Design review of a minibinder against HmoA

The target was the heme-degrading monooxygenase HmoA from Bosea sp. OK403, possibly one domain of it: MIVTVLRSRLKPGVQDEYGPAAQRMSERARTMPGYVSHKGFVADDGERVTIVEFETEEALNQWRVDIEHREAKKRGFENFYSEFKYQICSVIRARAWLAKAPPGKAG

The starting binder was a 78-residue minibinder: SEEREMFRKVYILLERLLRAAREQGDEQVIEEVLEMFREYREALSLPPEERMRTARDLYEDIEDFMLVLEGEEMERRR

This is the structural model for those sequences.
């Protein structure tokens, strides 16, 4: 499993345009072979992190060369990002757990 | 071979990216490109499969940084 971590900051005044653009890329990523997940986070200081996961390096490469994704990256560098850096990581180990839903009564 | 052709393409693109970064005076991109040249040279000593993977990764990194420089140039024209 391959995890990409994109850290970024936005130029002032672009939040309303950026959100829909990021959503479109999340939707595009879901259609890619080997897709696992795509999720964005915003820190209290405004830094954004996007985590994108693919089953294999080959699947990630198909995402990296995707024309719609490349066009979105171009718009990002032109209009949205004031900072951008990324890491491409291999998953060594993973565990997961989900809590059961609480009973239907607030305590 | 496919590998030799990819390495040749990557080297040419690295030189173009470095020249573009210097022309725009973007010291941070210059530093990244110089690191990519080091990674390129180190890859020549890797096993064949790892060499090809490194070349493909560098190719895409170079493309991303070309888009960064294009964005900077558009800002200057505005």
């Amino acid at each position: 499993m391959i995890v990409t971590v994109l850290r970024s900051r936005l130029k002032p005044g672009v939040q309303d345009e950026y959100g829909p653009a990021a959503q479109r890329m999340s939707e595009r990523a879901r259609t890619m072979p080997g897709y696992v997940s795509h999720k964005g986070f915003v820190a209290d200081d405004g830094e954004r992190v996007t985590i994108v996961e693919f089953e294999t390096e080959e699947a990630l490469n198909q995402w990296r060369v995707d024309i719609e994704h490349r066009e979105a990256k171009k718009r990002g560098f032109e209009n949205f990002y004031s900072e951008f850096k990324y890491q491409i990581c291999s998953v060594i180990r993973a565990r997961a757990w989900l809590a059961k839903a609480p009973p239907g009564k607030a305590g | 071979s496919e590998e030799r052709e990819m390495f040749r393409k990557v080297y040419i693109l690295l030189e173009r990216l470095l020249r573009a970064a210097r022309e725009q005076g973007d010291e941070q991109v210059i530093e990244e490109v110089l690191e990519m040249f080091r990674e390129y040279r180190e890859a020549l000593s890797l096993p064949p499969e790892e060499r090809m993977r490194t070349a493909r990764d560098l190719y895409e990194d170079i493309e991303d940084f070309m888009l960064v420089l294009e964005g900077e140039e558009m800002e200057r024209r505005r």

The site combined a largely charged helical stretch of the target (E57, N61, R64, R70, K73, K74, F77, E78, N79), strand residues F84, Y86 and I88, and loop residue K11. The binder faced it with its third helix. All structures and binding effects here, however plausible, were computed rather than measured. Each trial was built on and compared with the baseline, the best design up to that point.

Trial 1. With L67→W, the binder's engagement with the target was predicted to be greatly enhanced. The leucine, on helix 3, had packed against target K74 and F77, and tryptophan reached K73 and E78 as well. Its broad ring probably suited a surface formed by a phenyl ring and the carbon stems of long charged side chains. Salt bridges to target R64 also shifted from binder D61 and D64 to D57 and E60. W67 entered the baseline.

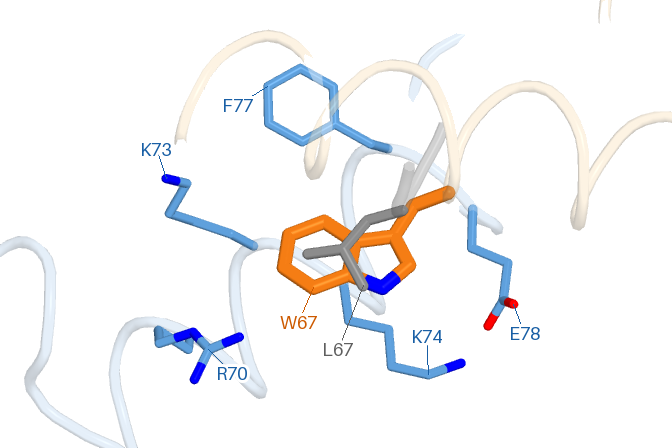
L67→W beside target R70, K73, K74, F77 and E78, with the old side chain gray, the new one orange and target residues blue. The close-ups each come from a single predicted structure, whose polar contacts are dashed; the discussion ignores those that don't recur across predictions.

Trial 2. Following R56→K + E60→D, predicted binding was sharply reduced. Binder R56 had only grazed target N61 and R64, while E60 had formed salt bridges with target R64 and K73. Both replacements preserved charge, yet the variant had no reliable docked position, leaving no new contacts to explain the loss. It was dropped.

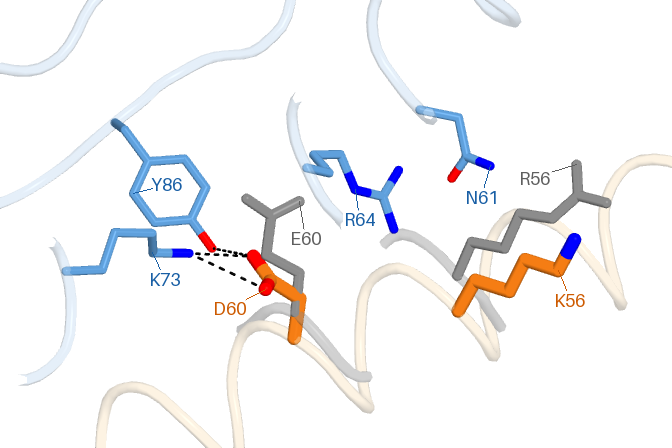
R56→K + E60→D with target N61, R64, K73 and Y86.

Trial 3. Predicted affinity following E60→D + E70→K turned out higher. Binder D60 kept both salt bridges, so the shorter acid was workable in this pairing. Binder E70 had paired with target K74 but lain close to the like-charged E78; lysine gave up the pairing and still packed on E78. Relief of that repulsion may have helped, though neither replacement was isolated. Both were carried forward.

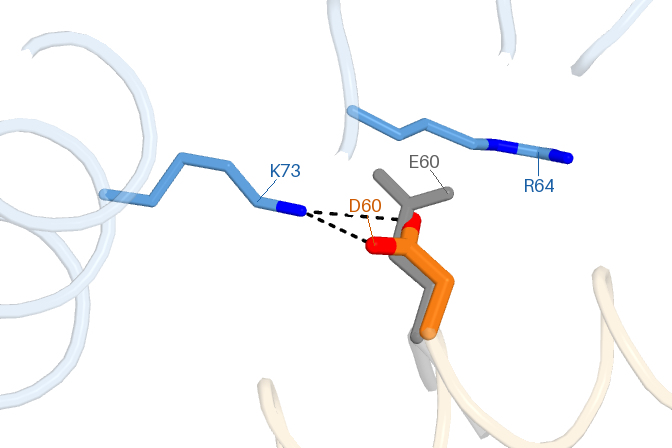
E60→D with target R64 and K73.

Trial 4. Against the target, the R56→Q + D64→K + E75→D variant was predicted to perform on par with the baseline. Binder K64 still packed on target F77 and Y86, but lost the aspartate's salt bridge to K73 and hydrogen bond to Y86. Binder Q56 made little contact, D75 kept the bridge to target K11, and D60 lost its bridge to target R64. Packing may therefore have mattered more than negative charge at binder position 64. The baseline stood.

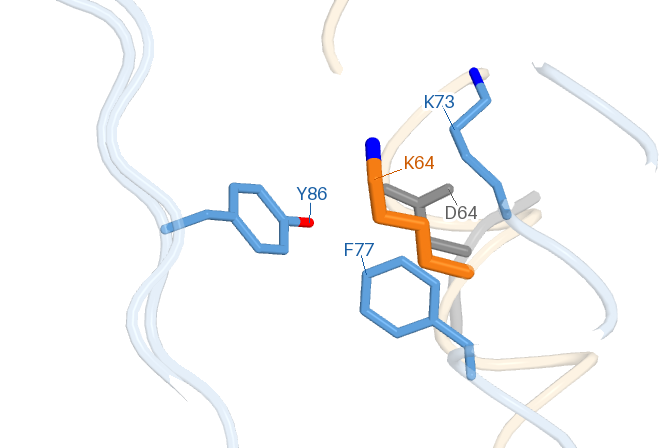
D64→K with target K73, F77 and Y86.

Trial 5. With W67→I, engagement was predicted to be severely impaired. The tryptophan had spanned target R70, K73, K74, F77 and E78, whereas the isoleucine variant could not be placed with confidence. Hydrophobicity alone seemed insufficient, probably because a small branched side chain could not cover the same area. W67 stayed.

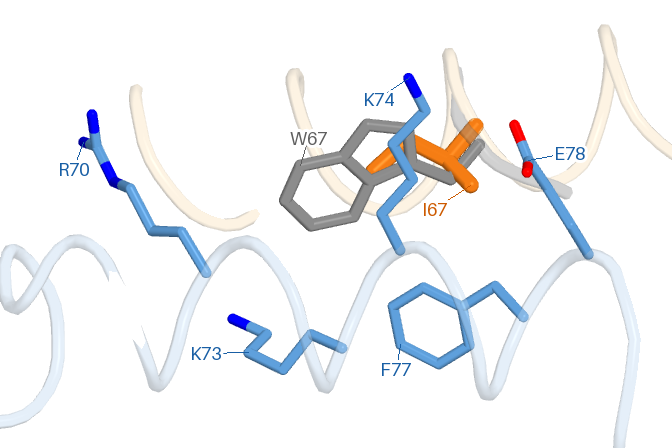
W67→I with target R70, K73, K74, F77 and E78.

Trial 6. Following D57→N + D64→R + V68→I, modelled binding was enhanced. Binder N57 traded a salt bridge to target R64 for a hydrogen bond and removed a negative charge near target E57. Binder R64 gave up the aspartate's polar links but packed across target F77, F84 and Y86, a surface suited to arginine's long stem and flat tip. Binder I68, like valine, touched F77 and F84. Elsewhere, binder D60 lost its bridge to target K73, and D61 its hydrogen bond to Y86. The three replacements shared the credit and joined the baseline.

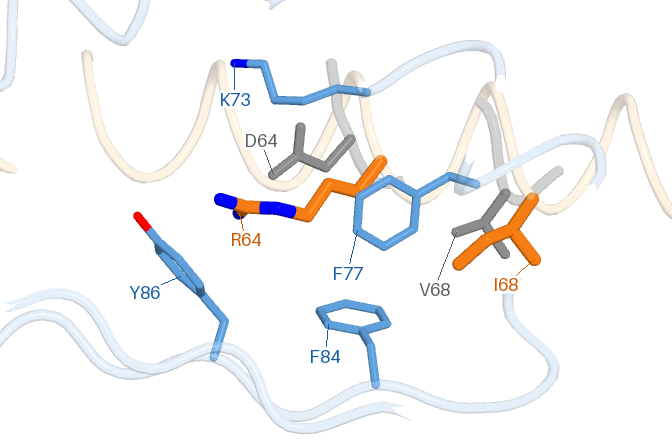
D64→R + V68→I with target K73, F77, F84 and Y86.

Trial 7. Computed affinity following R56→H + I68→T + G71→A turned out much lower. Binder H56 still packed on target N61, and A71 settled against E78 as binder K70 lost that contact. The smaller, more polar T68 kept target F77 but lost F84, as did binder F65. Thinner cover of the aromatic patch was a plausible cause, though not an isolated one. None was kept.

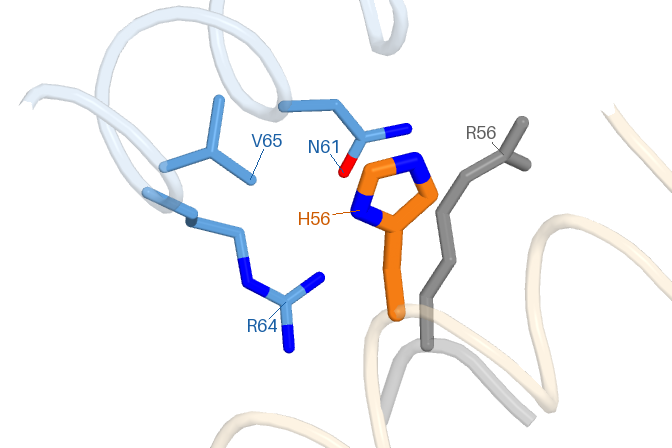
R56→H with target N61, R64 and V65.

Trial 8. The Q28→S + E32→N + R53→Q variant performed about as well as the baseline in the predictions. Binder positions 28 and 32, on helix 2, made no lasting target contact before or after. Q53 lost the arginine's salt bridge to target E57 but still packed there and added a hydrogen bond to N61, perhaps an even trade. The baseline was retained.

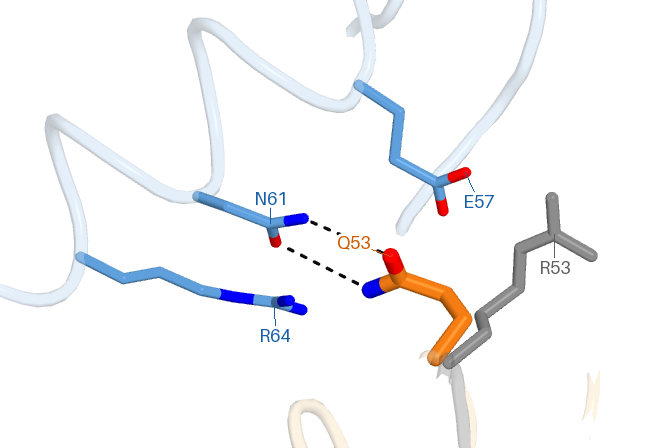
R53→Q with target E57, N61 and R64.

Trial 9. With E63→D, engagement was expected to be preserved. Both acids formed a salt bridge with target R70, whose flexible side chain could presumably meet either length. The binder kept E63.

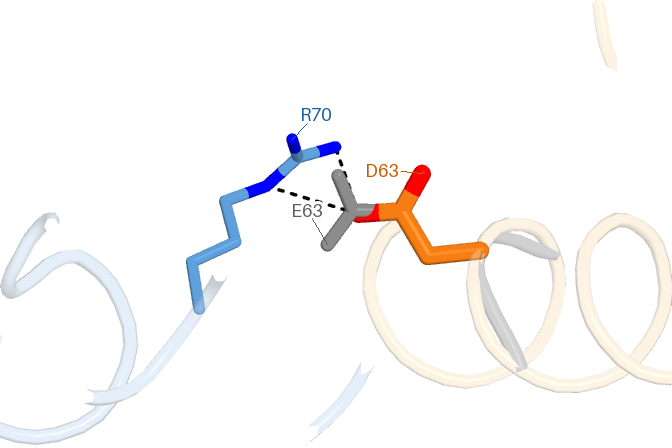
E63→D with target R70.

Trial 10. Following R64→L + K70→H, predicted binding was greatly reduced. Binder L64 packed on target F77 and F84 but missed Y86, which aspartate, lysine and arginine had all reached. Binder H70 kept the packing on target E78 and added a hydrogen bond. Losing Y86 may have been costly, but so may weakening the positive charge beside E78. Both replacements were discarded.

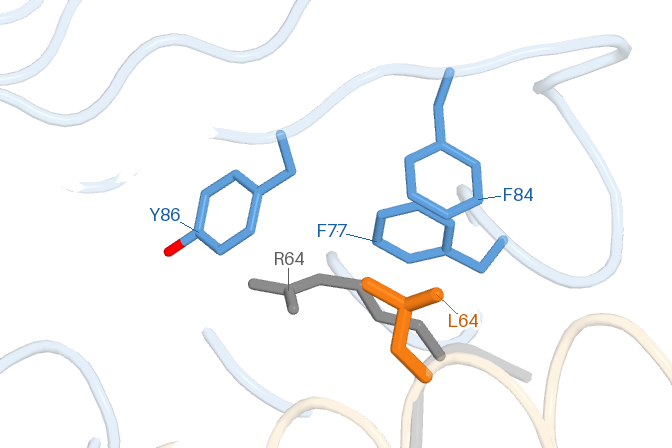
R64→L with target F77, F84 and Y86.

Trial 11. Predicted affinity following K9→E turned out essentially unchanged. Binder position 9, on helix 1, had no persistent target contact with either charge, which probably explained the indifference. K9 remained.

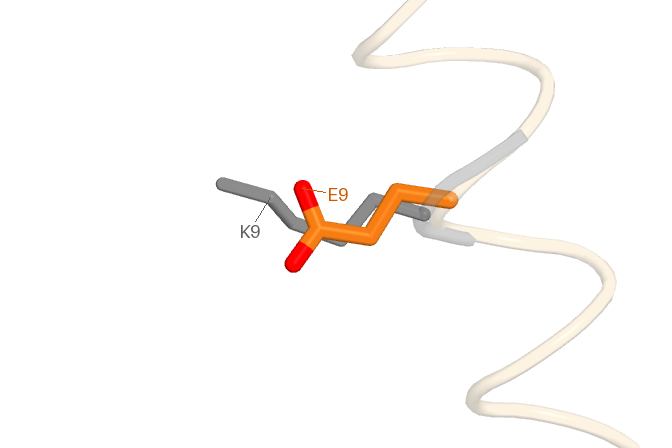
K9→E, with no target residue close enough to be drawn.

Trial 12. Against the target, the R56→L variant was modelled as roughly equal to the baseline. The arginine's packing on target N61 gave way to a backbone hydrogen bond with target R64. Binder position 56 thus appeared not to need a positive charge, which made the loss in trial 2 harder to explain. Leucine was not adopted.

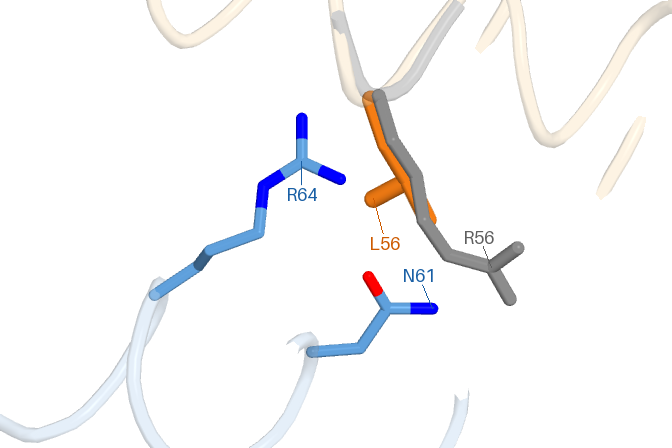
R56→L with target N61 and R64.

Trial 13. With M74→N, engagement was predicted to hold steady. The binder's methionine, late in helix 3, had only brushed target E78 and N79, and asparagine made no stable contact. There was apparently little to lose at this edge of the site, and the baseline stood.

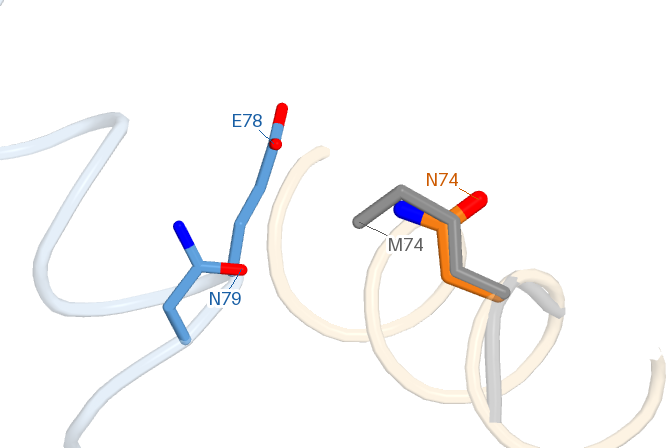
M74→N with target E78 and N79.

Trial 14. Following D60→N, computed binding was reduced. Asparagine, nearly the same shape as aspartate, still packed on target R64 but could not form the salt bridge. This pointed to the negative charge as the useful feature, and the binder kept D60.

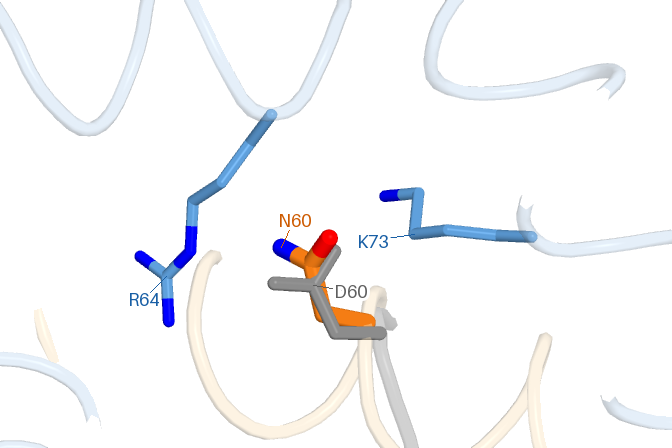
D60→N with target R64 and K73.

Trial 15. Predicted affinity following W67→K + K70→R + G71→N turned out far lower. Binder W67 had covered target K73, K74, F77 and E78, with K70 and, faintly, G71 also touching E78. No trustworthy complex emerged for the variant. Exchanging the ring for a positive charge beside two target lysines was the likeliest cause, although the other replacements could have contributed. All were dropped.

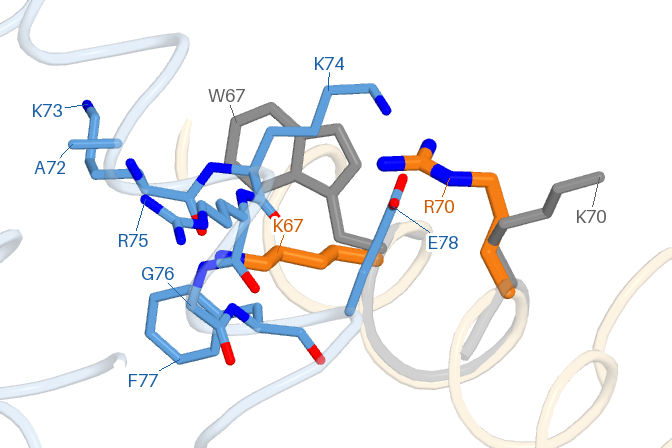
W67→K + K70→R laid onto the earlier design's pose, with target A72, K73, K74, R75, G76, F77 and E78.

Trial 16. The D60→F variant was predicted to perform far worse than the baseline. Phenylalanine packed on target R64 and V65 but forfeited the salt bridge. As with asparagine, the missing charge probably hurt, and a bulky ring in this polar spot may have deepened the loss. D60 stayed.

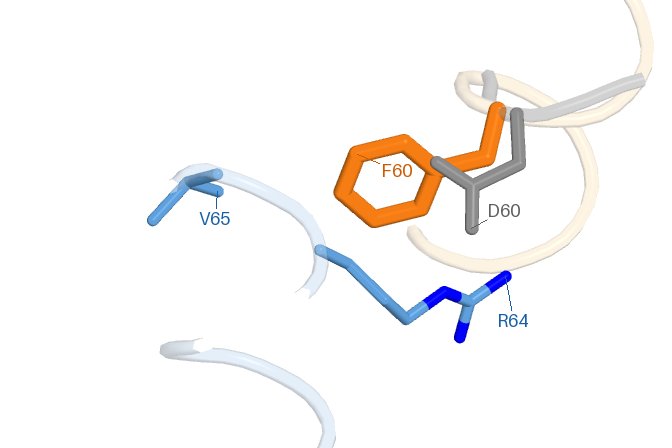
D60→F with target R64 and V65.

Trial 17. With E5→R + E63→D, modelled engagement was about the same. Binder position 5, on helix 1, had no regular target contact in either form, and D63 again maintained the bridge to target R70, in agreement with trial 9. Neither replacement was carried forward.

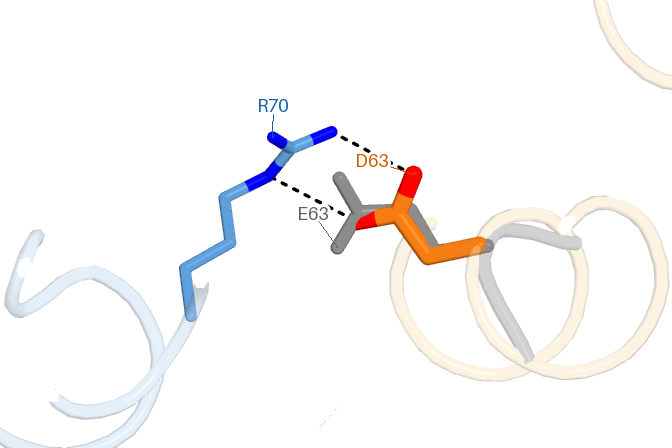
E63→D with target R70.

Trial 18. Following R56→Y + N57→G + W67→H, predicted binding was reduced. Binder Y56 added packing on target V65, but G57 lost the hydrogen bond to target R64, and H67 held K74, F77 and E78 without reaching K73. New polar contacts, including binder Y59 to target R70, evidently did not compensate. The smaller ring, the lost bond or glycine's tendency to loosen a helix could each have been responsible. The baseline stood.

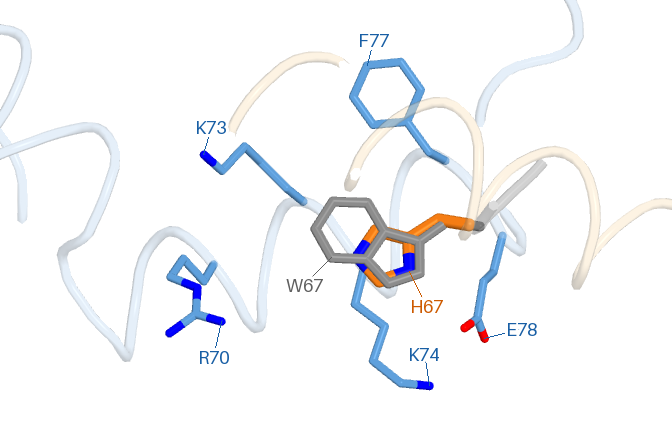
W67→H with target R70, K73, K74, F77 and E78.

The best design overall came from trial 6 and carried D57→N + E60→D + D64→R + L67→W + V68→I + E70→K. It had a confidently modelled interface and was predicted to bind far better than the starting design.

Its sequence was: SEEREMFRKVYILLERLLRAAREQGDEQVIEEVLEMFREYREALSLPPEERMRTARNLYDDIERFMWILKGEEMERRR

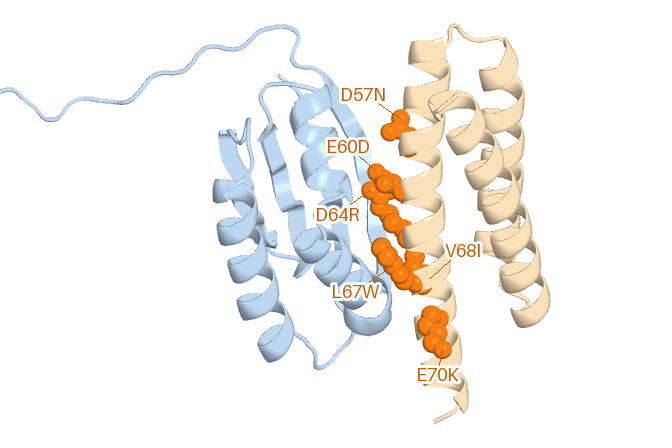
The whole final complex, with the target pale blue, the binder pale orange and side chains that differ from the start as orange spheres.

The predictions favored, above all, a broad aromatic side chain at binder position 67, with tryptophan covering target K73, K74, F77 and E78. Beside it, the best design covered the target's F77, F84 and Y86 patch with binder R64, F65 and I68, suggesting a side chain able to reach Y86 at position 64 and a hydrophobic one at 68. They also favored an acid at binder position 60, paired with target R64.

Around that core, either acid served at binder position 63 opposite target R70, and binder E75 paired with target K11. Binder N57 and K70 removed acids near target E57 and E78, though each arrived with other replacements. Binder positions 53 and 74 tolerated the replacements tried, as did those sampled on helices 1 and 2, and 56 accepted leucine. The predictions argued against a smaller side chain at binder position 67 or an uncharged one at 60 and, less certainly, against replacements at 64 or 68 that gave up contact with target Y86 or F84.